Student: One glutamate on the target, the serine-protein kinase RsbW from Blautia, hydrogen-bonds to the backbone at the start of a helix in a 71-residue minibinder. What surrounds it?

The target sequence is: MKELLVKATKDGMKIVLNTLDALMDSNNCPMKEKMEFLIAFEELFVNIVHYAYGKDIGYVHVLYEIVSDEENIISLKVQLKDRGAAYNPLAKEDPDITLSAAERKLGGLGIFMAKKFLDDITYERSNDENCLAFQKQFKAA

The starting binder is: MEDFFFLSLRIKSFFQEAENAEDGEEISFEGNGVTFVFKRDKNKIIIYFKPEDDEEPEPLFVQELDEEEEQ

Folding the sequences together gives this model.
Amino acid sequence: MKELLVKATKDGMKIVLNTLDALMDSNNCPMKEKMEFLIAFEELFVNIVHYAYGKDIGYVHVLYEIVSDEENIISLKVQLKDRGAAYNPLAKEDPDITLSAAERKLGGLGIFMAKKFLDDITYERSNDENCLAFQKQFKAA
Amino acid sequence: MEDFFFLSLRIKSFFQEAENAEDGEEISFEGNGVTFVFKRDKNKIIIYFKPEDDEEPEPLFVQELDEEEEQ
């Protein structure tokens, strides 16, 4: 896997987004799947920015790779690792999609969209490290 | 500079705008060559990518809004 170490900030996120956007383009990712991935990535990274380090500036270790299978399915696999406070964004249930969107508003919408847009997403806390692992599959256009 | 790298925030902002929209209204924005459409349909907000071929769009996301209707 390739690696990036960035600050847990919006500027750090832009560096990673630019890298992954270029990587998907070089693999001819269709626009729809690319946008779904970038939206999901942004939501997951912003949660780290807001929750892992409080007011302190911490770091995110980003591991990524692209793999292809014999069926021409390309998988972009990513891991976001931080040494901040334990926080599992996936454990926020959207407990009531029947409740008013105003009450459950944007707090859960982003994670729900990320789960819908990504082909797999998992969280693990180990060795004082959060690891959020996810992937997006696509066929080259 | 483009706001390409804040699509999640823009989606959330346009979602809030659609919550205040009238029934049947559509609002949209373009991000990185893709048009996102937010349609208010009674108590639902439907989000989709604008299709290339004028086909019916497939929803990316449908959110139901519970409004208290008193009276």

Tutor: That is target E42. The mostly helical site also offers acidic E43, hydrophobic M35, I39, L109 and M113, and several lysines. The structures here are predicted, and every binding verdict is computed from them, not measured. Each mutant is built on and compared with the best design so far, the reference.

Student: Take S to A at position 8 and E to F at position 69. Binder S8 hydrogen-bonds to target E42 and E43, while binder E69 has no lasting contact. Is this mutant predicted to bind better or worse?

Tutor: Better than the reference, by prediction, so both substitutions stay. Binder A8 loses the bond to target E43 but keeps its backbone bond to E42 and packs against it. Binder L9 also gains a backbone bond there. Alanine may seat the helix better, though its effect cannot be separated from that of binder F69, which has no steady partner here.

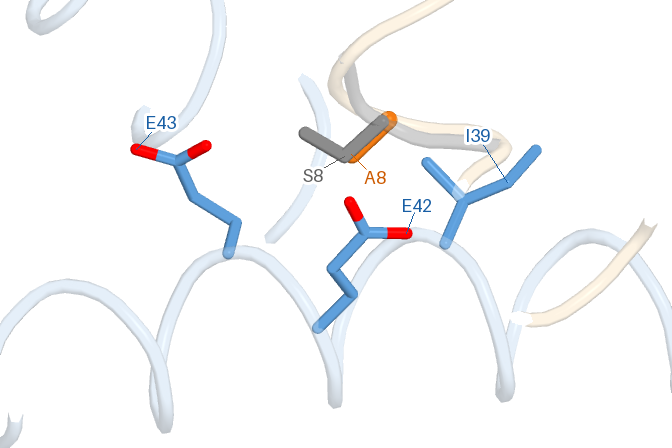
S to A at position 8 beside target I39, E42 and E43, with the old side chain gray, the new one orange and target residues blue. The close-ups each come from a single predicted structure, whose polar contacts are dashed; the text goes by what most predictions agree on, which may be fewer bonds.

Student: Is F to K at position 6 with K to W at position 12 deleterious? Binder F6 grazes target K10 and E42, while binder K12 forms a salt bridge with target E43 and rests on L106.

Tutor: Yes, severely so in the prediction. No reliable binding arrangement emerges. Tryptophan cannot replace the salt bridge, a plausible cause, but either substitution could contribute.

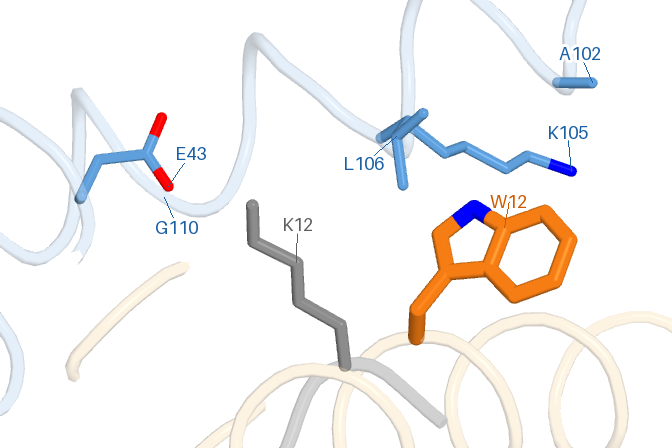
K to W at position 12, near target E43, K105 and L106.

Student: How does F to E at position 5 with F to A at position 61 stack up? Binder F5 lies against target L17 and N18, and binder F61 against target L109, F112, M113 and K116.

Tutor: Roughly level in predicted binding, so the reference stands. Both positions lose most or all of their contact, but binder F4 and F6 pick up target L17, which may compensate.

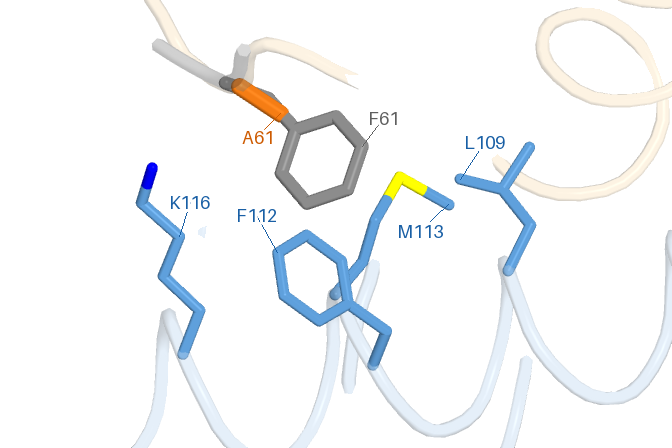
F to A at position 61, with target L109, F112, M113 and K116.

Student: Would F to R at position 49, F to W at position 61 and Q to L at position 63 be expected to bind better or worse? Binder F49 meets target M31 and K32, binder F61 covers the patch around target F112, and binder Q63 skims target L109.

Tutor: Far worse than the reference, as modelled, with no dependable placement. An added charge or a bulkier ring might disrupt packing, but no contacts confirm that.

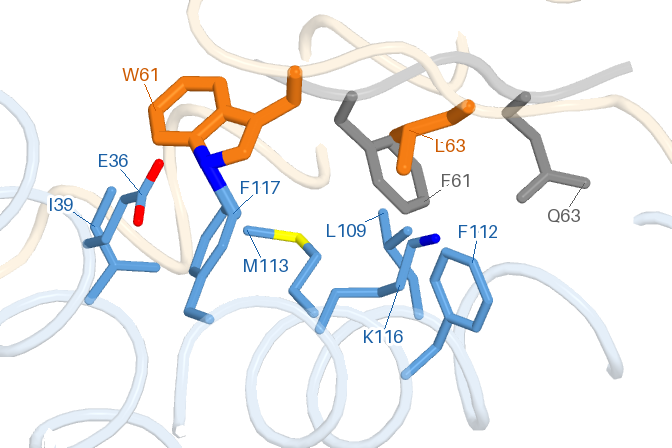
F to W at position 61 and Q to L at position 63, near target L109, F112 and M113.

Student: Consider F to M at position 36, L to K at position 60 and Q to E at position 63. Binder F36 contacts target M35 and I39, binder L60 contacts target E36 and F117, and binder Q63 brushes target L109. Is this deleterious?

Tutor: Yes, the predicted loss is large, and the complex is uncertain. Giving up an aromatic ring and a leucine together may weaken the hydrophobic face of the binder's strands.

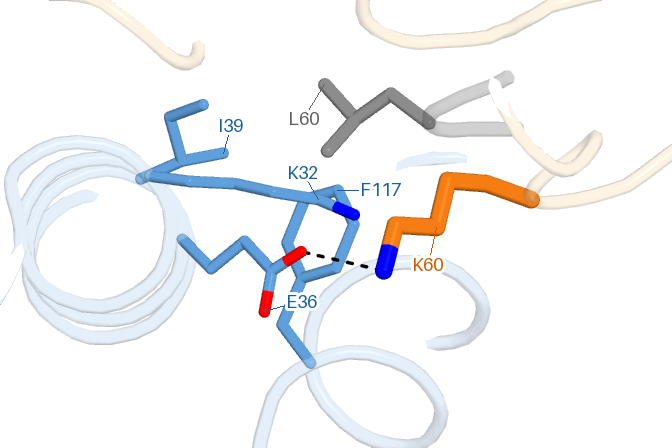
L to K at position 60, with target K32, E36, I39 and F117.

Student: Where does Q to I at position 16 with E to D at position 58 stand? Binder Q16 leans on target L106, and binder E58 just reaches target K32.

Tutor: About level by prediction, so neither is kept. Isoleucine retains target L106 and aspartate forms a salt bridge with target K32. An exposed charge pair may gain little over contact with water.

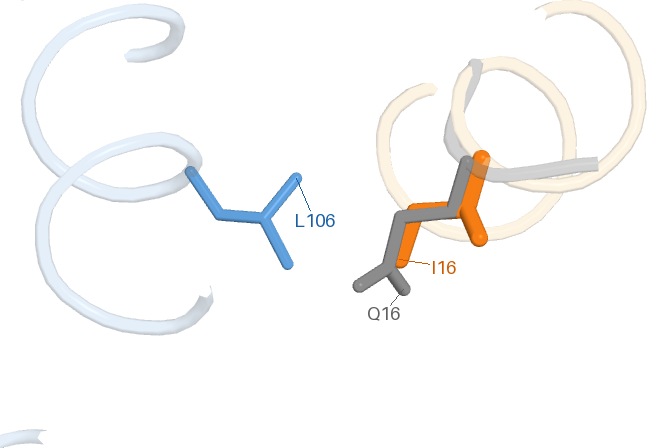
Q to I at position 16, beside target L106.

Student: Is predicted binding better or worse with F to P at position 6 and L to Y at position 60? Binder F6 lightly touches target K10 and E42, and binder L60 sits against target E36 and F117.

Tutor: The prediction is worse than the reference, without a trustworthy arrangement. Proline may constrain the loop before the helix, or tyrosine may fit poorly in leucine's place.

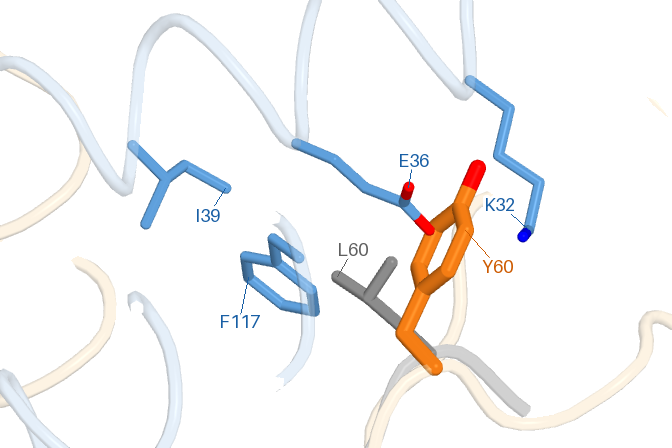
L to Y at position 60, overlaid on the reference pose near target E36 and F117.

Student: Does L to I at position 7 with A to L at position 8 harm modelled binding? Both old residues bond to target E42 through their backbones. The leucine also packs against target I39, and the alanine against E42.

Tutor: Yes, it is predicted to, and the binder's placement is unclear. Branching near the backbone or extra bulk could keep the first helical turn away from target E42.

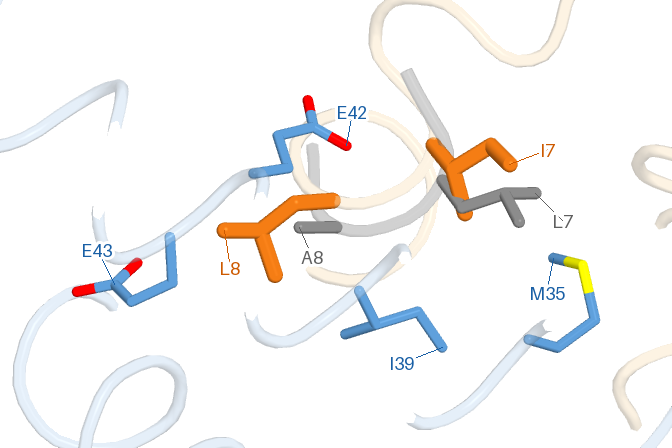
L to I at position 7 and A to L at position 8, with target I39, E42 and E43.

Student: How does F to N at position 6 with L to Y at position 7 compare? Binder F6 grazes target K10 and E42, while binder L7 engages target I39 and E42.

Tutor: Behind the reference in computed binding, with no reliable structure to inspect. The space beside target I39 may suit leucine's shape, though neither replacement of binder L7 comes alone.

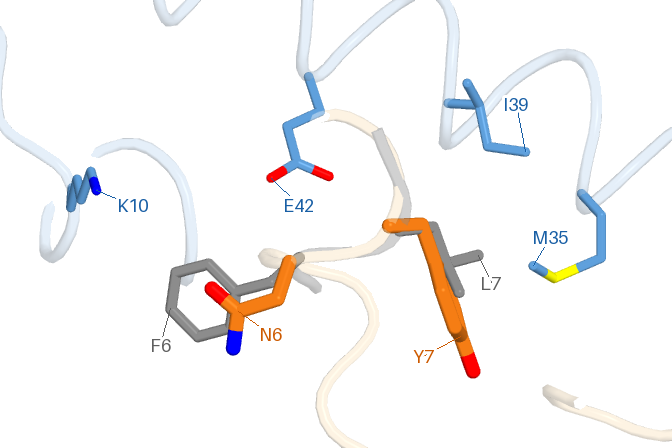
L to Y at position 7 and F to N at position 6, near target K10, I39 and E42.

Student: Is K to R at position 12 with Q to R at position 16 predicted to bind better or worse? Both old residues touch target L106, and the lysine pairs with target E43.

Tutor: Worse than the reference, the prediction says, and the pose is unresolved. Arginine preserves the positive charge, so perhaps its broader tip fits badly, or the second arginine interferes.

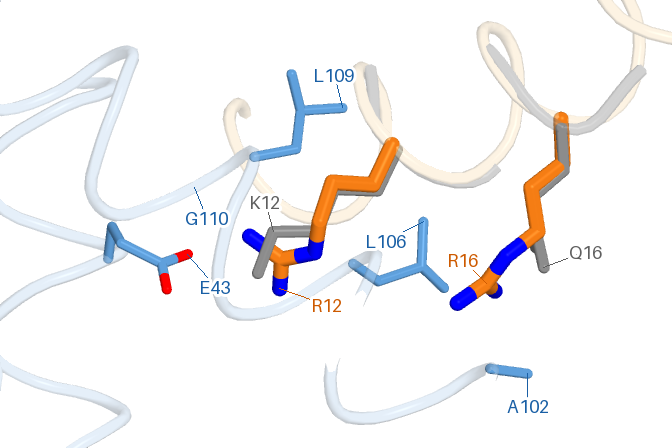
K to R at position 12 and Q to R at position 16, overlaid on the reference pose near target E43 and L106.

Student: Is E to Q at position 58 with F to L at position 61 deleterious? Binder E58 skims target K32, and binder F61 spans target L109, F112, M113 and K116.

Tutor: No, it is predicted to be advantageous, and both carry forward. Glutamine still skims target K32, leucine keeps target F112 and K116, and binder F4 gains target L17. Position 61 apparently needs no ring, although the contacts do not clearly explain the gain.

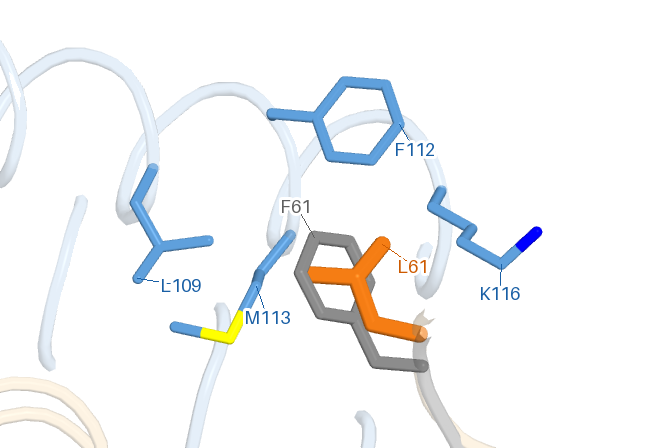
F to L at position 61, with target L109, F112, M113 and K116.

Student: How does F to L at position 15 with Q to N at position 58 stack up? Binder F15 rests on target L109, and binder Q58 brushes target K32.

Tutor: Behind the reference, as modelled. The new leucine hardly reaches target L109. Binder N58 and L60 settle against target K32, but L60 loses target F117. The lost hydrophobic packing probably outweighs the additions.

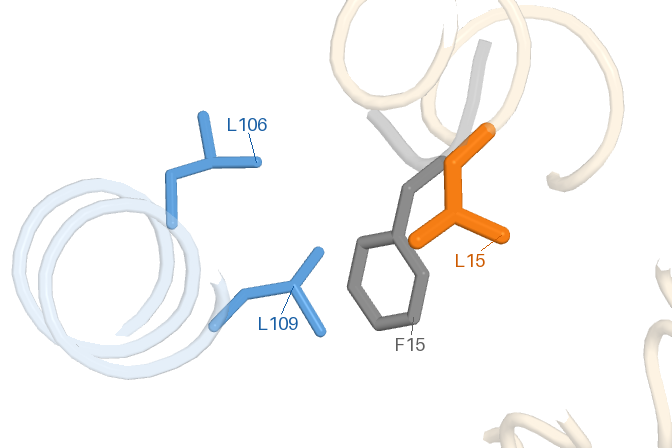
F to L at position 15, beside target L106 and L109.

Student: Take F to A at position 5, F to V at position 49 and P to I at position 59. Binder F5 contacts target L17, while binder F49 and, faintly, P59 touch target K32. Better or worse?

Tutor: Better in predicted binding, so all three join the reference. Alanine has no steady contact, valine meets target M31, and isoleucine makes a backbone hydrogen bond to target K32. Removing proline may free the strand to form that bond, but no substitution earns sole credit.

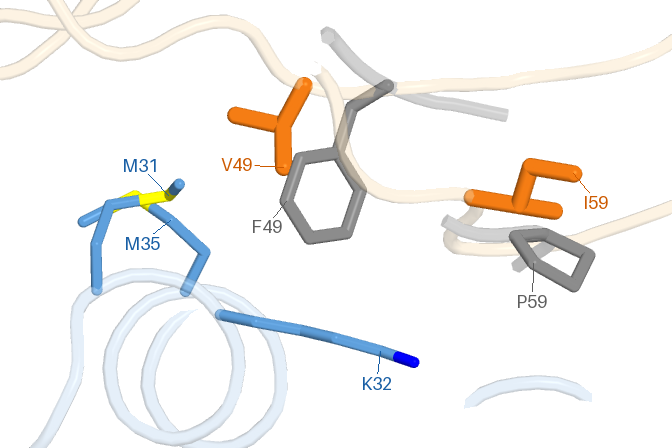
F to V at position 49 and P to I at position 59, with target M31, K32 and M35.

Student: Is K to G at position 12 with I to N at position 59 damaging? Binder K12 engages target E43 and L106, and binder I59 has that bond to target K32.

Tutor: Yes, heavily, according to the prediction. The salt bridge and backbone bond give way to glancing contacts, and binder L7 loses target I39. Glycine may also destabilize the helix.

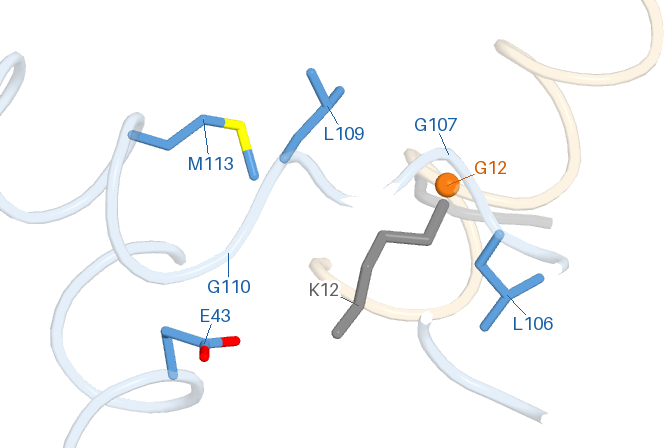
K to G at position 12, near target E43, L106 and G107.

Student: Where does K to L at position 12 with L to K at position 60 land? Binder K12 meets target E43 and L106, and binder L60 now lies against target E36.

Tutor: Far behind the reference in the prediction, with no credible docking. Leucine favors helices but cannot pair with target E43, which suggests that charge matters. However, both mutants with lysine at position 60 fare badly, so the blame may be shared.

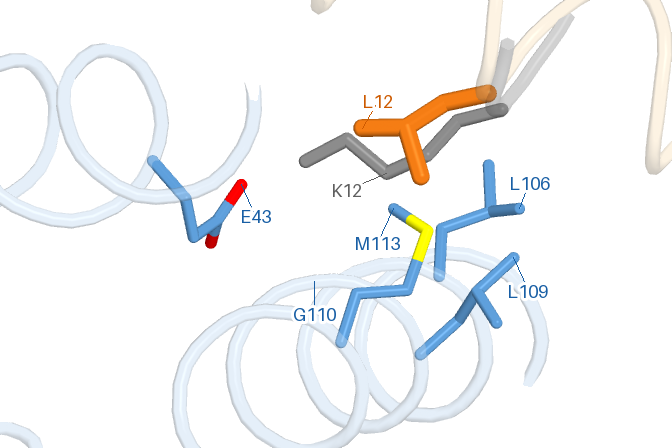
K to L at position 12, overlaid on the reference pose near target E43, L106 and L109.

Student: Would E to K at position 2 with F to W at position 4 be expected to bind better or worse? Binder E2 grazes target K14, and binder F4 currently has no steady partner.

Tutor: Better than the reference, as computed, and both are kept. Tryptophan hydrogen-bonds to target D21 and packs against D21, M35 and L38. Lysine forms a salt bridge with target D25, though it sits near positively charged target K34. Either may help, and tryptophan's large ring with its NH donor seems suited to this partly acidic, partly greasy patch.

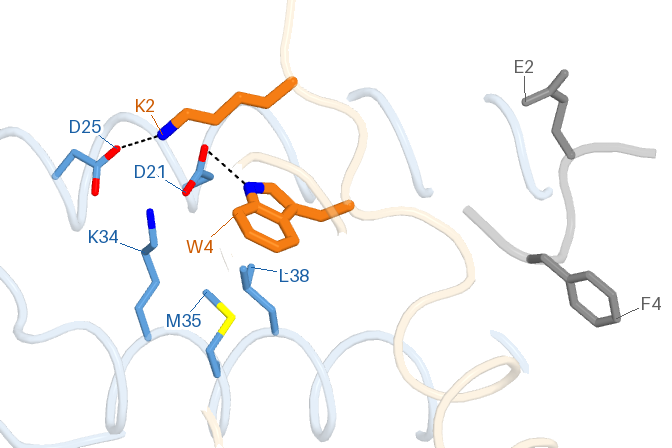
F to W at position 4 and E to K at position 2, with the old binder overlaid on the new pose near target D21, D25 and L38.

Student: Is A to S at position 5 with K to E at position 12 deleterious? Binder A5 now touches target K14, and binder K12 still holds target E43 and L106.

Tutor: Yes, deleterious by prediction. Serine keeps target K14. The new glutamate bonds to the backbone of target G110 but lies near like-charged E43. Binder F6 and L9 lose backbone bonds to target E42, and binder E19 loses a salt bridge with target K105. Repulsion plausibly shifts the helix.

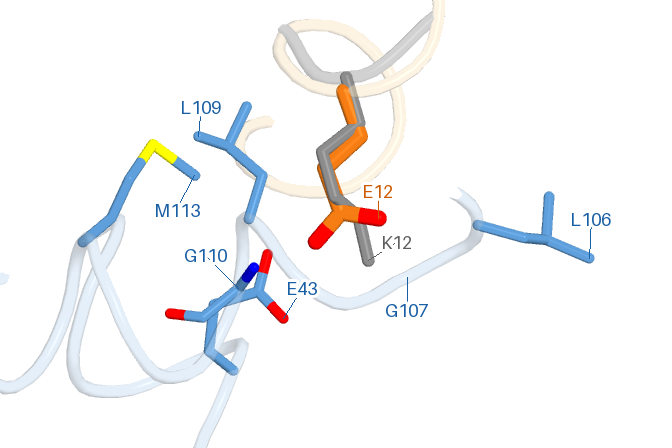
K to E at position 12, with target E43, L106 and G110.

Student: How does F to G at position 6 with E to K at position 67 compare? Binder F6 rests on target K10 and bonds through its backbone to target E42. Binder E67 has no lasting contact.

Tutor: Ahead in predicted binding, so both are adopted. Glycine keeps the backbone bond, and binder K67 finds no steady partner. Binder K12 gains target L109, and binder V34 regains target M35. A more flexible loop may let the helix settle, though the charge change could contribute.

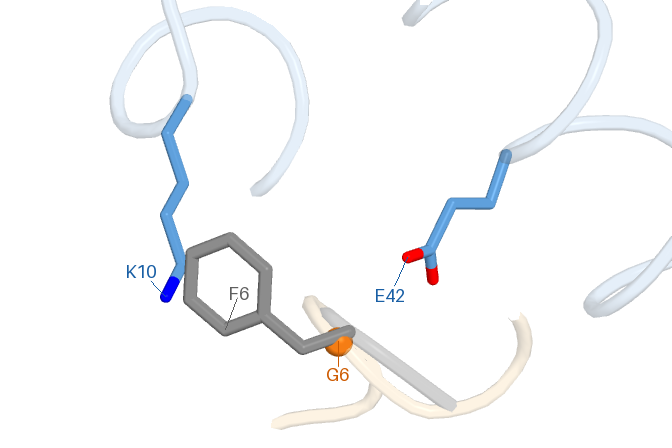
F to G at position 6, beside target K10 and E42.

Student: Which design is best overall?

Tutor: That latest mutant, which has a confidently modelled interface and is predicted to bind far better than the start: MKDWAGLALRIKSFFQEAENAEDGEEISFEGNGVTFVFKRDKNKIIIYVKPEDDEEPQILLVQELDKEFEQ

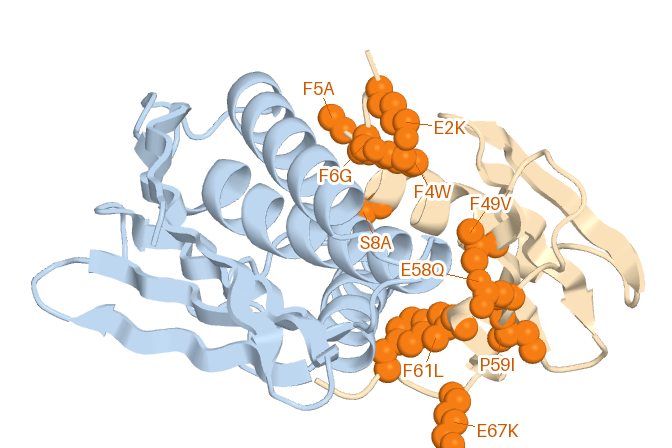
The final complex, with the target pale blue, the binder pale orange and side chains that differ from the start as orange spheres.

Student: So what does this target want from a binder?

Tutor: The predictions favor a helix whose start presents the backbone of positions 6 to 9 to target E42, with small residues at 6 and 8 and leucine at 7 against target I39. They favor lysine at 12, whose charge pairs with target E43 while its long chain meets L106 and L109. Every mutant replacing it falls behind, although each carries another substitution.

Around that center, they favor hydrophobic packing: binder I11 on target I39 and M113, binder F15 on target L109, and binder V34, F36 and V49 over target M31 and M35. Leucines at 60 and 61 reach target F117 and M113, respectively, and binder F69 ends up against target L109 and F112. At the edges, the best design has tryptophan at 4 beside target D21 and a backbone bond from isoleucine at 59 to target K32.

Since the substitutions come in groups, the warnings are inferences. The predictions argue against losing or reversing the charge at 12, crowding 7 and 8, shrinking 15, or putting lysine or tyrosine at 60.